# Mutating a minibinder against a Chryseobacterium TPM domain protein

An isoleucine in a target loop stood out at this site, with tyrosine, valine and proline side chains from the binder gathered around it and charged contacts nearby. The target was a TPM domain-containing protein from an unclassified Chryseobacterium, and the binder was an 84-residue minibinder. All structures and outcomes here were computed, with no experiment behind them.

Target sequence: MRFSLILLVFALLACKPASNEAVLPSEFQFEKQIGYVNDFTDILTMEQENKLEKIFSDYDLSSTNELGVLTIDSITPFTDINKFGDAVLNDWRFGKDDKFNGLLIIISPKERQASIRFGSGIQKYISDKEAKTIMDQVLIPEFKNENYYSGVLNAVKVIKQKLDKKTDEL

Starting binder: MSNYTEYLLILRIAEGDKYLYLEVATVELPKTLSDDELFDYFSDVLDELKEDPKFKKYKNLKLYAVKIVDENGEKKRKTPITIA

Computed backbone of the complex, before any changes:
Amino acid sequence: MRFSLILLVFALLACKPASNEAVLPSEFQFEKQIGYVNDFTDILTMEQENKLEKIFSDYDLSSTNELGVLTIDSITPFTDINKFGDAVLNDWRFGKDDKFNGLLIIISPKERQASIRFGSGIQKYISDKEAKTIMDQVLIPEFKNENYYSGVLNAVKVIKQKLDKKTDEL
Amino acid sequence: MSNYTEYLLILRIAEGDKYLYLEVATVELPKTLSDDELFDYFSDVLDELKEDPKFKKYKNLKLYAVKIVDENGEKKRKTPITIA
Repeated sequence: MRFSLILLVFALLACKPASNEAVLPSEFQFEKQIGYVNDFTDILTMEQENKLEKIFSDYDLSSTNELGVLTIDSITPFTDINKFGDAVLNDWRFGKDDKFNGLLIIISPKERQASIRFGSGIQKYISDKEAKTIMDQVLIPEFKNENYYSGVLNAVKVIKQKLDKKTDEL
Repeated sequence: MSNYTEYLLILRIAEGDKYLYLEVATVELPKTLSDDELFDYFSDVLDELKEDPKFKKYKNLKLYAVKIVDENGEKKRKTPITIA
């Protein structure tokens, strides 16, 4: 079945949907969320993106926690990737609105920076110190060898273990 | 409860050294479609976009069909179907 871009299926409410961004601030705009995996720097293959998307969506279903990854070329105008990541979490409303349980792994391959940012619902189970340990001991070593997929997978395994252990105590 | 799922279509195009992500449409598809049928549908959409005069000059087009879910009165973006 073939469609013109203008008339993709009869549900094209024409020129309306995403263009409502006209009310956005006049200054800086964040990249818009695609899904749980947001690879704007094309460092993951399509197969790797799909595998991570399934891992994250299955975990959302079983635990309600929203885990994700963002890759981006530049954090300008921010100078601190931690502040950038916190602002992205807020702009995307990543996580359940009533649980604040989003966690985002941010990677800037070009700037050789990474961060793990999360809402208050995650902070009950993973401290800032533990998140820094995961970043320094699991993510960064893999990223130095450009093993981004493996780095994310290994970090997600550790993160899940910490979240699942605390969930058992509830 | 709708019998349809809403998808936001995002087209990635290469513009110089950057990728641009264009929100090109929304579609509603029956919830009875299988994963294979959804993949086929969105593959046909990408084929049409590749022939569109606005986009045919670009190479390496990638389509994201982002599932939109209503959570507590707010639309949230969920797992995409990705076509390249």

That isoleucine was target I34, met by binder Y21, Y64, V66 and P80. Each trial mutated the running best, initially this starting design.

## Trial 1: E to F at position 23, K to Q at position 62

Binder E23 grazed target K32, while K62 formed a salt bridge with target E49. The model estimated that these mutations greatly diminished binding, and they were dropped. The variant could not be placed reliably. Losing the bridge may have hurt, but neither mutation was tested alone.

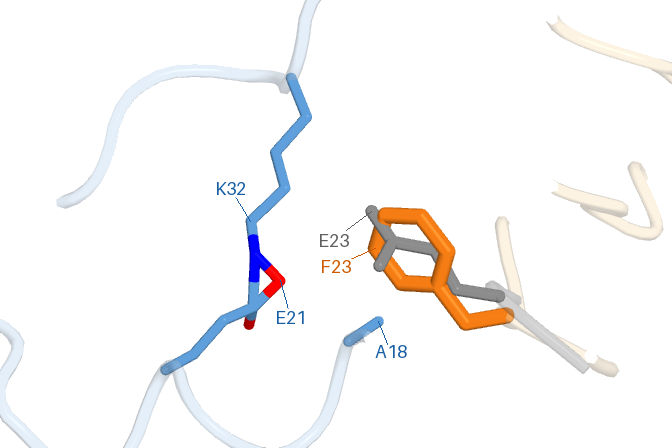
E to F at position 23, overlaid on the earlier pose, with the old side chain gray, the new one orange, and target A18, E21 and K32 blue. Dashes in these pictures mark polar contacts in a single prediction; a bond that most other predictions lack is treated as absent in the text.

## Trial 2: K to R at position 62

Binder K62, in strand 3, paired with target E49. Carrying arginine there, the binder was predicted to bind far better, and it became the running best. R62 kept the bridge and also rested against target M46. The pose shifted, with binder Y64 and T79 gaining hydrogen bonds to target E49 and E53, respectively. The benefit may have come from this particular rearrangement more than from arginine as such.

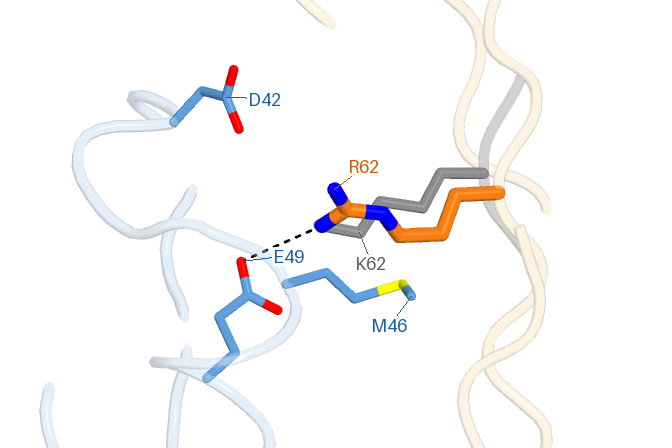
K to R at position 62, with target D42, M46 and E49.

## Trial 3: E to H at position 23

In the new pose, binder E23 in strand 2 formed a salt bridge with target K32. By the model's reckoning, the histidine variant was a much weaker binder, so it was discarded. H23 found no lasting partner, probably because a mostly neutral ring could not replace a carboxylate opposite lysine.

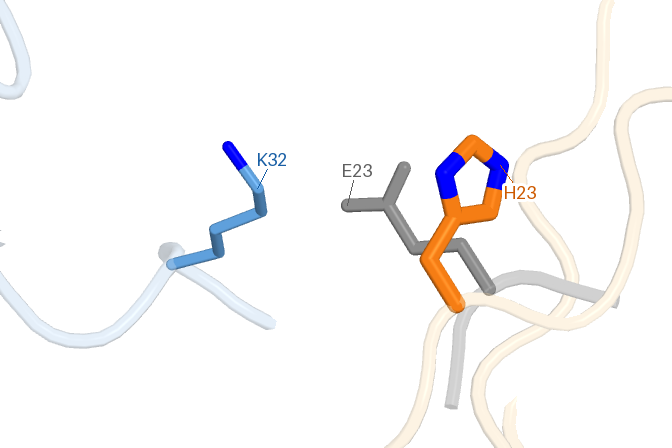
E to H at position 23, with target K32.

## Trial 4: I to Y at position 10, P to F at position 80

Binder I10 brushed target I34, and P80 lay against target E53. This variant of the running best was predicted to be a far weaker binder and was rejected. No dependable pose emerged. Two added aromatic rings may have crowded the interface, though either could have been responsible.

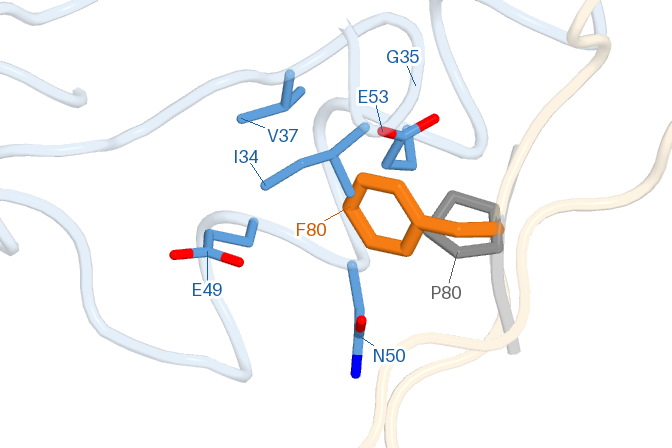
P to F at position 80, overlaid on the earlier pose near target I34, N50 and E53.

## Trial 5: E to D at position 74, K to N at position 78

In binder strand 4, E74 formed a salt bridge with target R93, while K78 bridged target D60 and E66 despite the target's nearby K96. For this pair, computed binding was much lower, and neither mutation was kept. The pose was uncertain, but shortening one side chain and neutralizing the other plausibly disrupted those pairings.

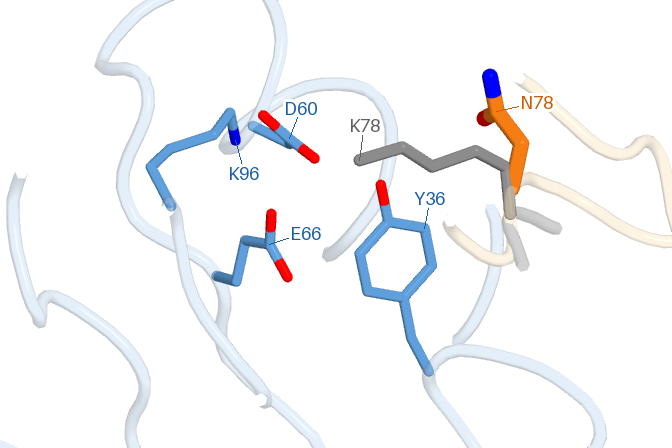
K to N at position 78, overlaid on the earlier pose near target Y36, D60, E66 and K96.

## Trial 6: E to R at position 23, E to L at position 71

Binder E23 paired with target K32, and E71 touched target K96 while lying near the like-charged target E66. With these mutations, the binder was expected to bind far less avidly, so both glutamates stayed. The model found no convincing placement. Arginine facing K32 was a likely culprit, given trial 3, although leucine's share was unknown.

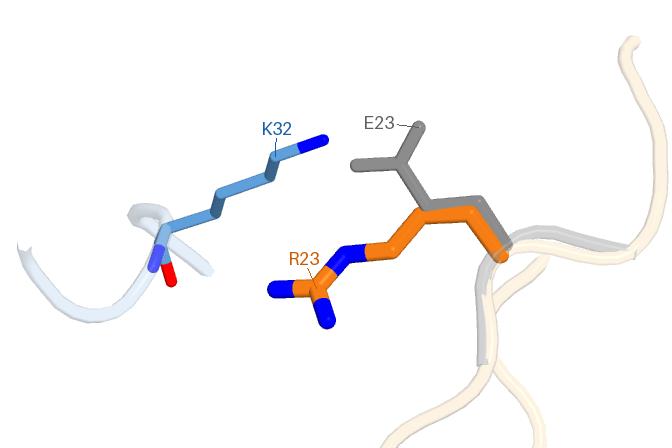
E to R at position 23, overlaid on the earlier pose beside target K32.

## Trial 7: T to S at position 32

Binder T32 sat in a loop without a regular target partner. The model estimated that serine left binding about unchanged, and it was not adopted. The pose shifted, but S32 also stayed clear of the target, which probably explains the indifference.

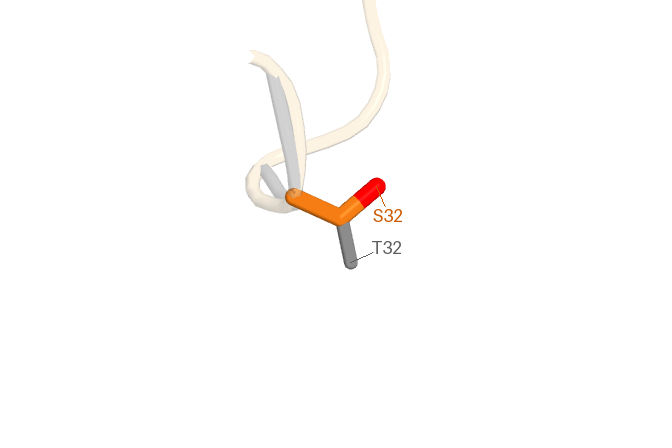
T to S at position 32, with the old binder overlaid on the new pose and no target residue nearby.

## Trial 8: T to S at position 79, P to A at position 80

Binder T79 touched target Y36, E53 and S57 and hydrogen-bonded to E53, which binder P80 also contacted. Carrying both mutations, the binder was predicted to bind better and became the running best.

In a shifted pose, S79 kept target Y36, while A80 met target I34 and made a backbone hydrogen bond to E53. Proline lacks the amide hydrogen that alanine offers, so freeing that donor may have helped, although the mutations were not separated. Elsewhere, binder A25 reached target F10, and K78 lost its bridge to target D60.

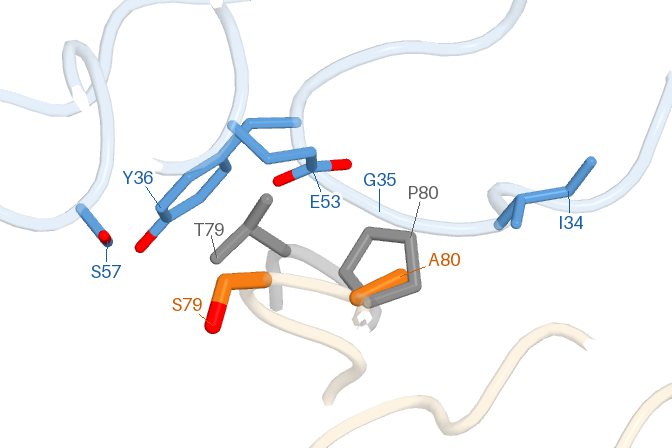
T to S at position 79 and P to A at position 80, with the old binder overlaid on the new pose near target I34, Y36 and E53.

## Trial 9: Y to N at position 21, R to L at position 77

Binder Y21 covered target I34 and F40, while R77 lay along target K32 and Q33, hydrogen-bonding with the latter. By the model's reckoning, this variant was a far weaker binder, and it was dropped. The pose moved and both replacements only skimmed the target, suggesting that the aromatic packing, the hydrogen bonds or both had mattered.

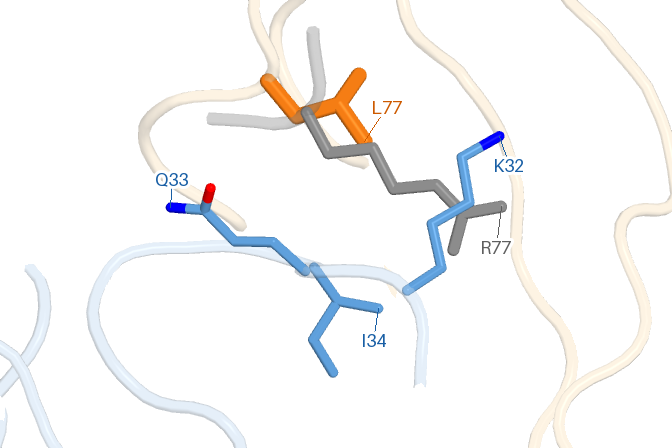
R to L at position 77, with target K32, Q33 and I34.

## Trial 10: E to R at position 48, E to K at position 74

Binder E48, in the helix, had no persistent contact, whereas E74 bridged to target R93. The variant was modelled as about equally effective, so the running best stood. R48 remained unengaged, and K74 still leaned on R93 in a shifted pose, despite their like charges. That bridge therefore looked dispensable, casting more suspicion on the loss of K78 in trial 5.

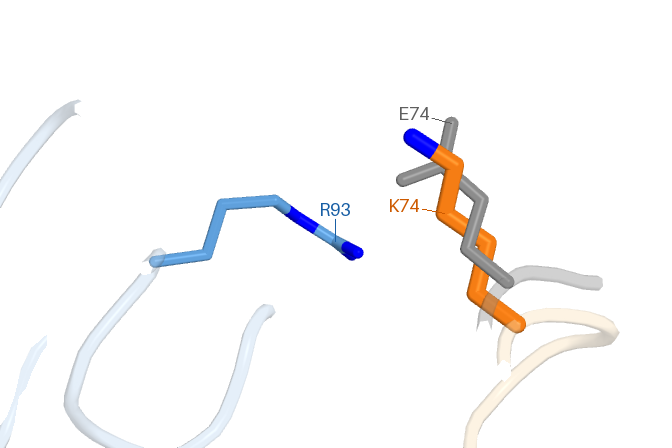
E to K at position 74, with target R93.

## Trial 11: T to F at position 26

Binder T26, in strand 2, made only glancing contact with target F10 and L12. For phenylalanine, predicted binding was steady, and threonine was retained. The pose shifted and the ring found no stable partner, so the added hydrophobic surface apparently went unused.

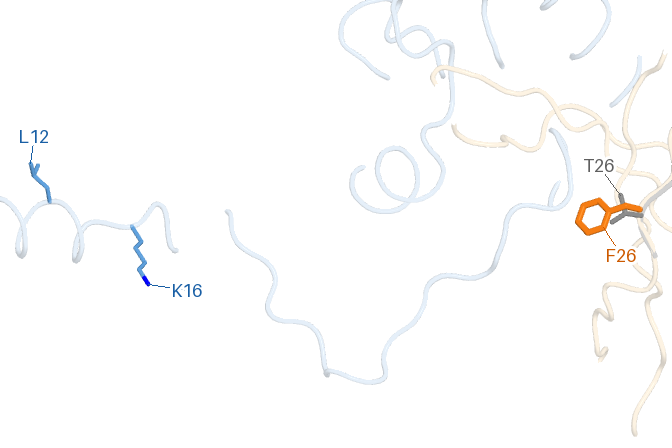
T to F at position 26, with target L12 and K16.

## Trial 12: Y to F at position 41

Binder Y41, in the helix, just reached target I6 and V9. With phenylalanine, the binder was expected to bind much as before, and the mutation was set aside. F41 held no consistent contact, suggesting that the hydroxyl and its light touches had contributed little.

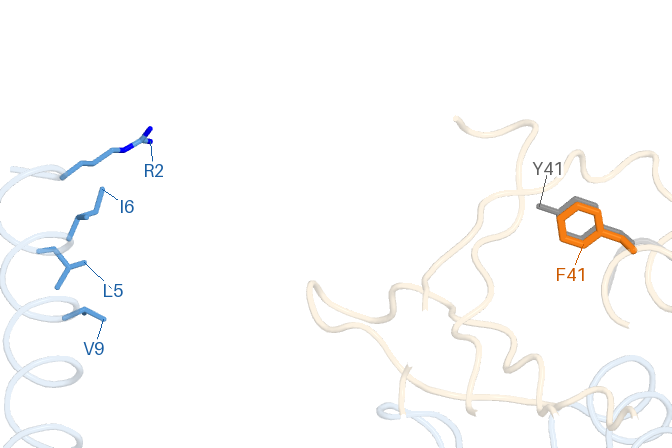
Y to F at position 41, with target R2, L5, I6 and V9.

## Trial 13: L to N at position 29, R to E at position 77

Binder L29 had no regular target contact, while R77 engaged target K32 and Q33. The model estimated that the pair sharply diminished binding, and it was discarded. N29 stayed uninvolved, and E77 merely grazed Q33 in a shifted pose. An acid near K32 might look attractive, but arginine's hydrogen bonding was probably worth more. Replacing L29 could also have disturbed the binder's fold.

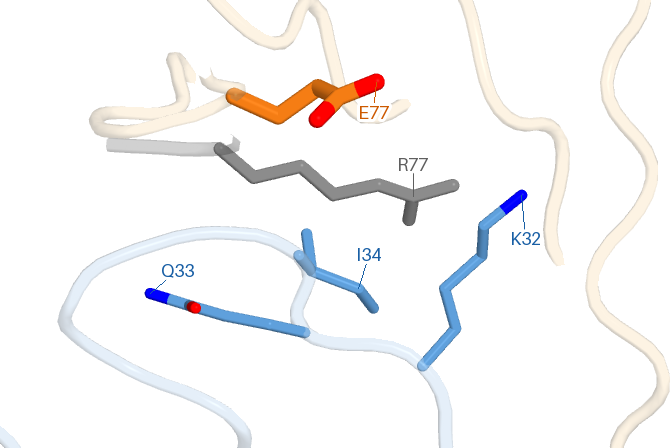
R to E at position 77, with target K32, Q33 and I34.

## Trial 14: I to L at position 81, A to L at position 84

Binder I81 lightly touched target N50, and the terminal A84 rested on target M46. Carrying both leucines, the binder was predicted to bind like the running best, which stayed in place. Each kept its predecessor's contact, while binder R62 lost touch with M46. Extra bulk here seemed to offer no net gain.

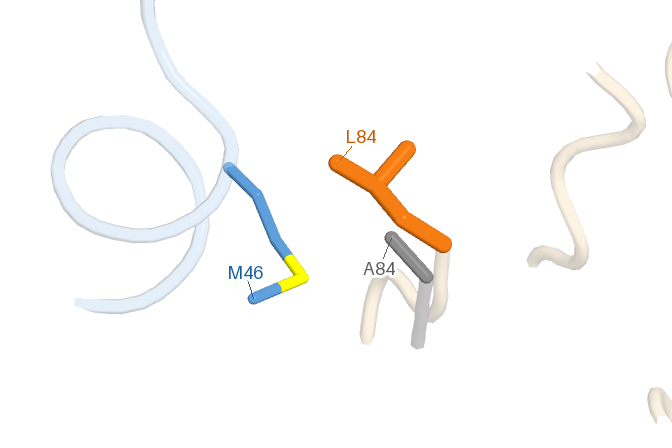
A to L at position 84, with target M46.

## Trial 15: A to W at position 25, R to N at position 62

Binder A25 sat against target F10, while R62 contacted target M46 and bridged to E49. By the model's reckoning, this variant was much weaker, and it was rejected. Without a trustworthy pose, crowding by tryptophan and loss of the positive charge both remained plausible causes.

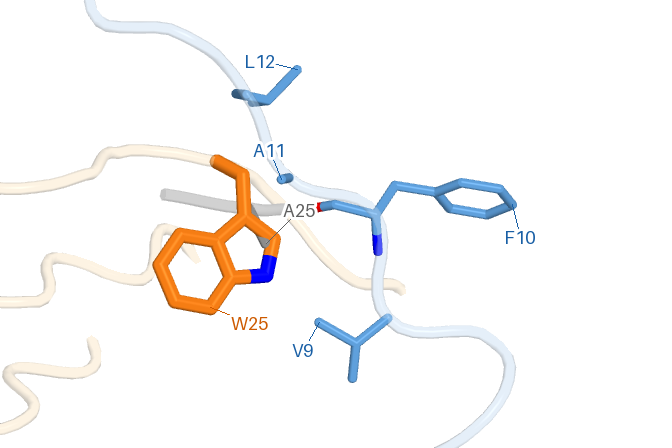
A to W at position 25, overlaid on the earlier pose near target V9, F10, A11 and L12.

## Trial 16: R to K at position 62, D to E at position 70

Binder R62 engaged target M46 and E49, while D70, also in strand 3, had no lasting partner. The variant was predicted to be a stronger binder and became the running best.

K62 now bridged both target D42 and E49, and E70 remained off the interface. Binder F39 gained contact with target M46, and T82 with target E49. Lysine may have suited the geometry reached since trial 2, but an indirect effect of E70 could not be excluded.

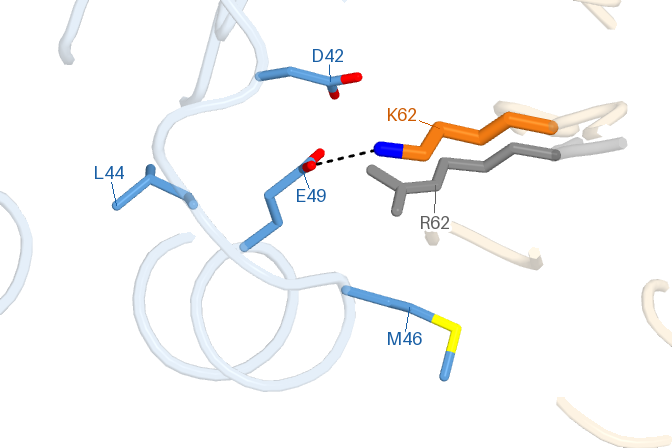
R to K at position 62, with target D42, L44, M46 and E49.

## Trial 17: Y to W at position 41, E to M at position 48

Binder Y41 now lay against target L7, and E48 brushed target L8. For this pair, computed binding was essentially steady, and neither was kept. W41 settled on target L8 and A11, and M48 on L8. The added hydrophobic contact did not explain the flat result.

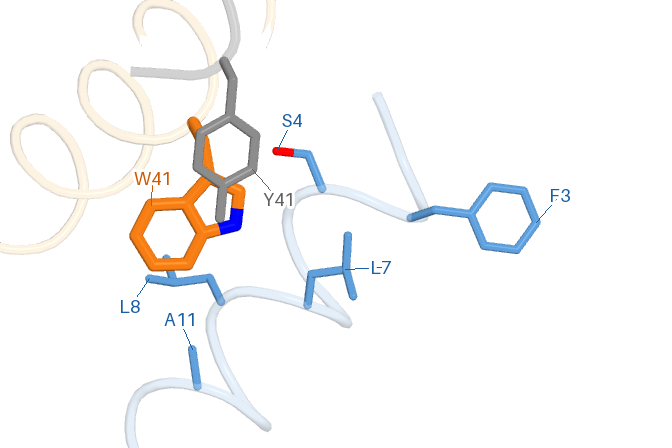
Y to W at position 41, with target L7, L8 and A11.

## The overall best and what the target wants

The design from trial 16 was the overall best, with a confidently modelled interface and far better predicted binding than the start. It carried D to E at position 70, T to S at position 79 and P to A at position 80, with position 62 back at lysine.

Final binder: MSNYTEYLLILRIAEGDKYLYLEVATVELPKTLSDDELFDYFSDVLDELKEDPKFKKYKNLKLYAVKIVEENGEKKRKSAITIA

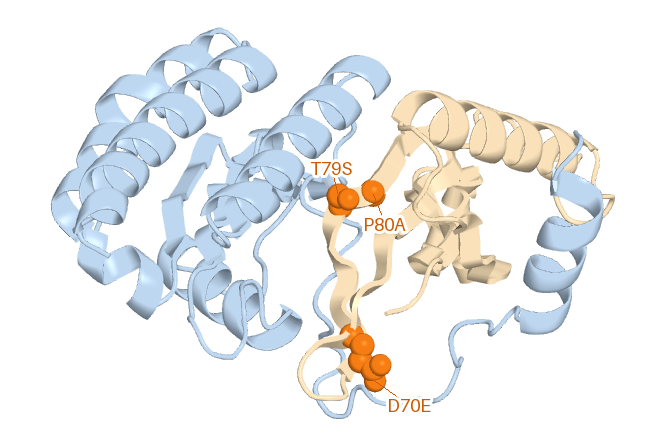
The final complex, with the target pale blue, the binder pale orange and side chains differing from the start as orange spheres.

The predictions favored a positive side chain at binder position 62 facing target E49, with the choice of lysine or arginine apparently depending on context. They also favored glutamate at position 23 opposite target K32. Binder Y21, Y64 and V66 covered target I34, and binder R12 and Y19 held target D42, though of these only Y21 was mutated.

Along binder strand 4, where the evidence came from paired mutations, the model preferred R77 beside target Q33, K78 opposite target E66, and small residues at 79 and 80, with a backbone donor free for target E53. Changes at binder positions 26, 32, 41, 48, 81 and 84 made little predicted difference. The predictions argued against removing the charge at position 23 and, less directly, against neutralizing 62 or 78, replacing Y21 or R77, or putting large aromatics at 10, 25 or 80.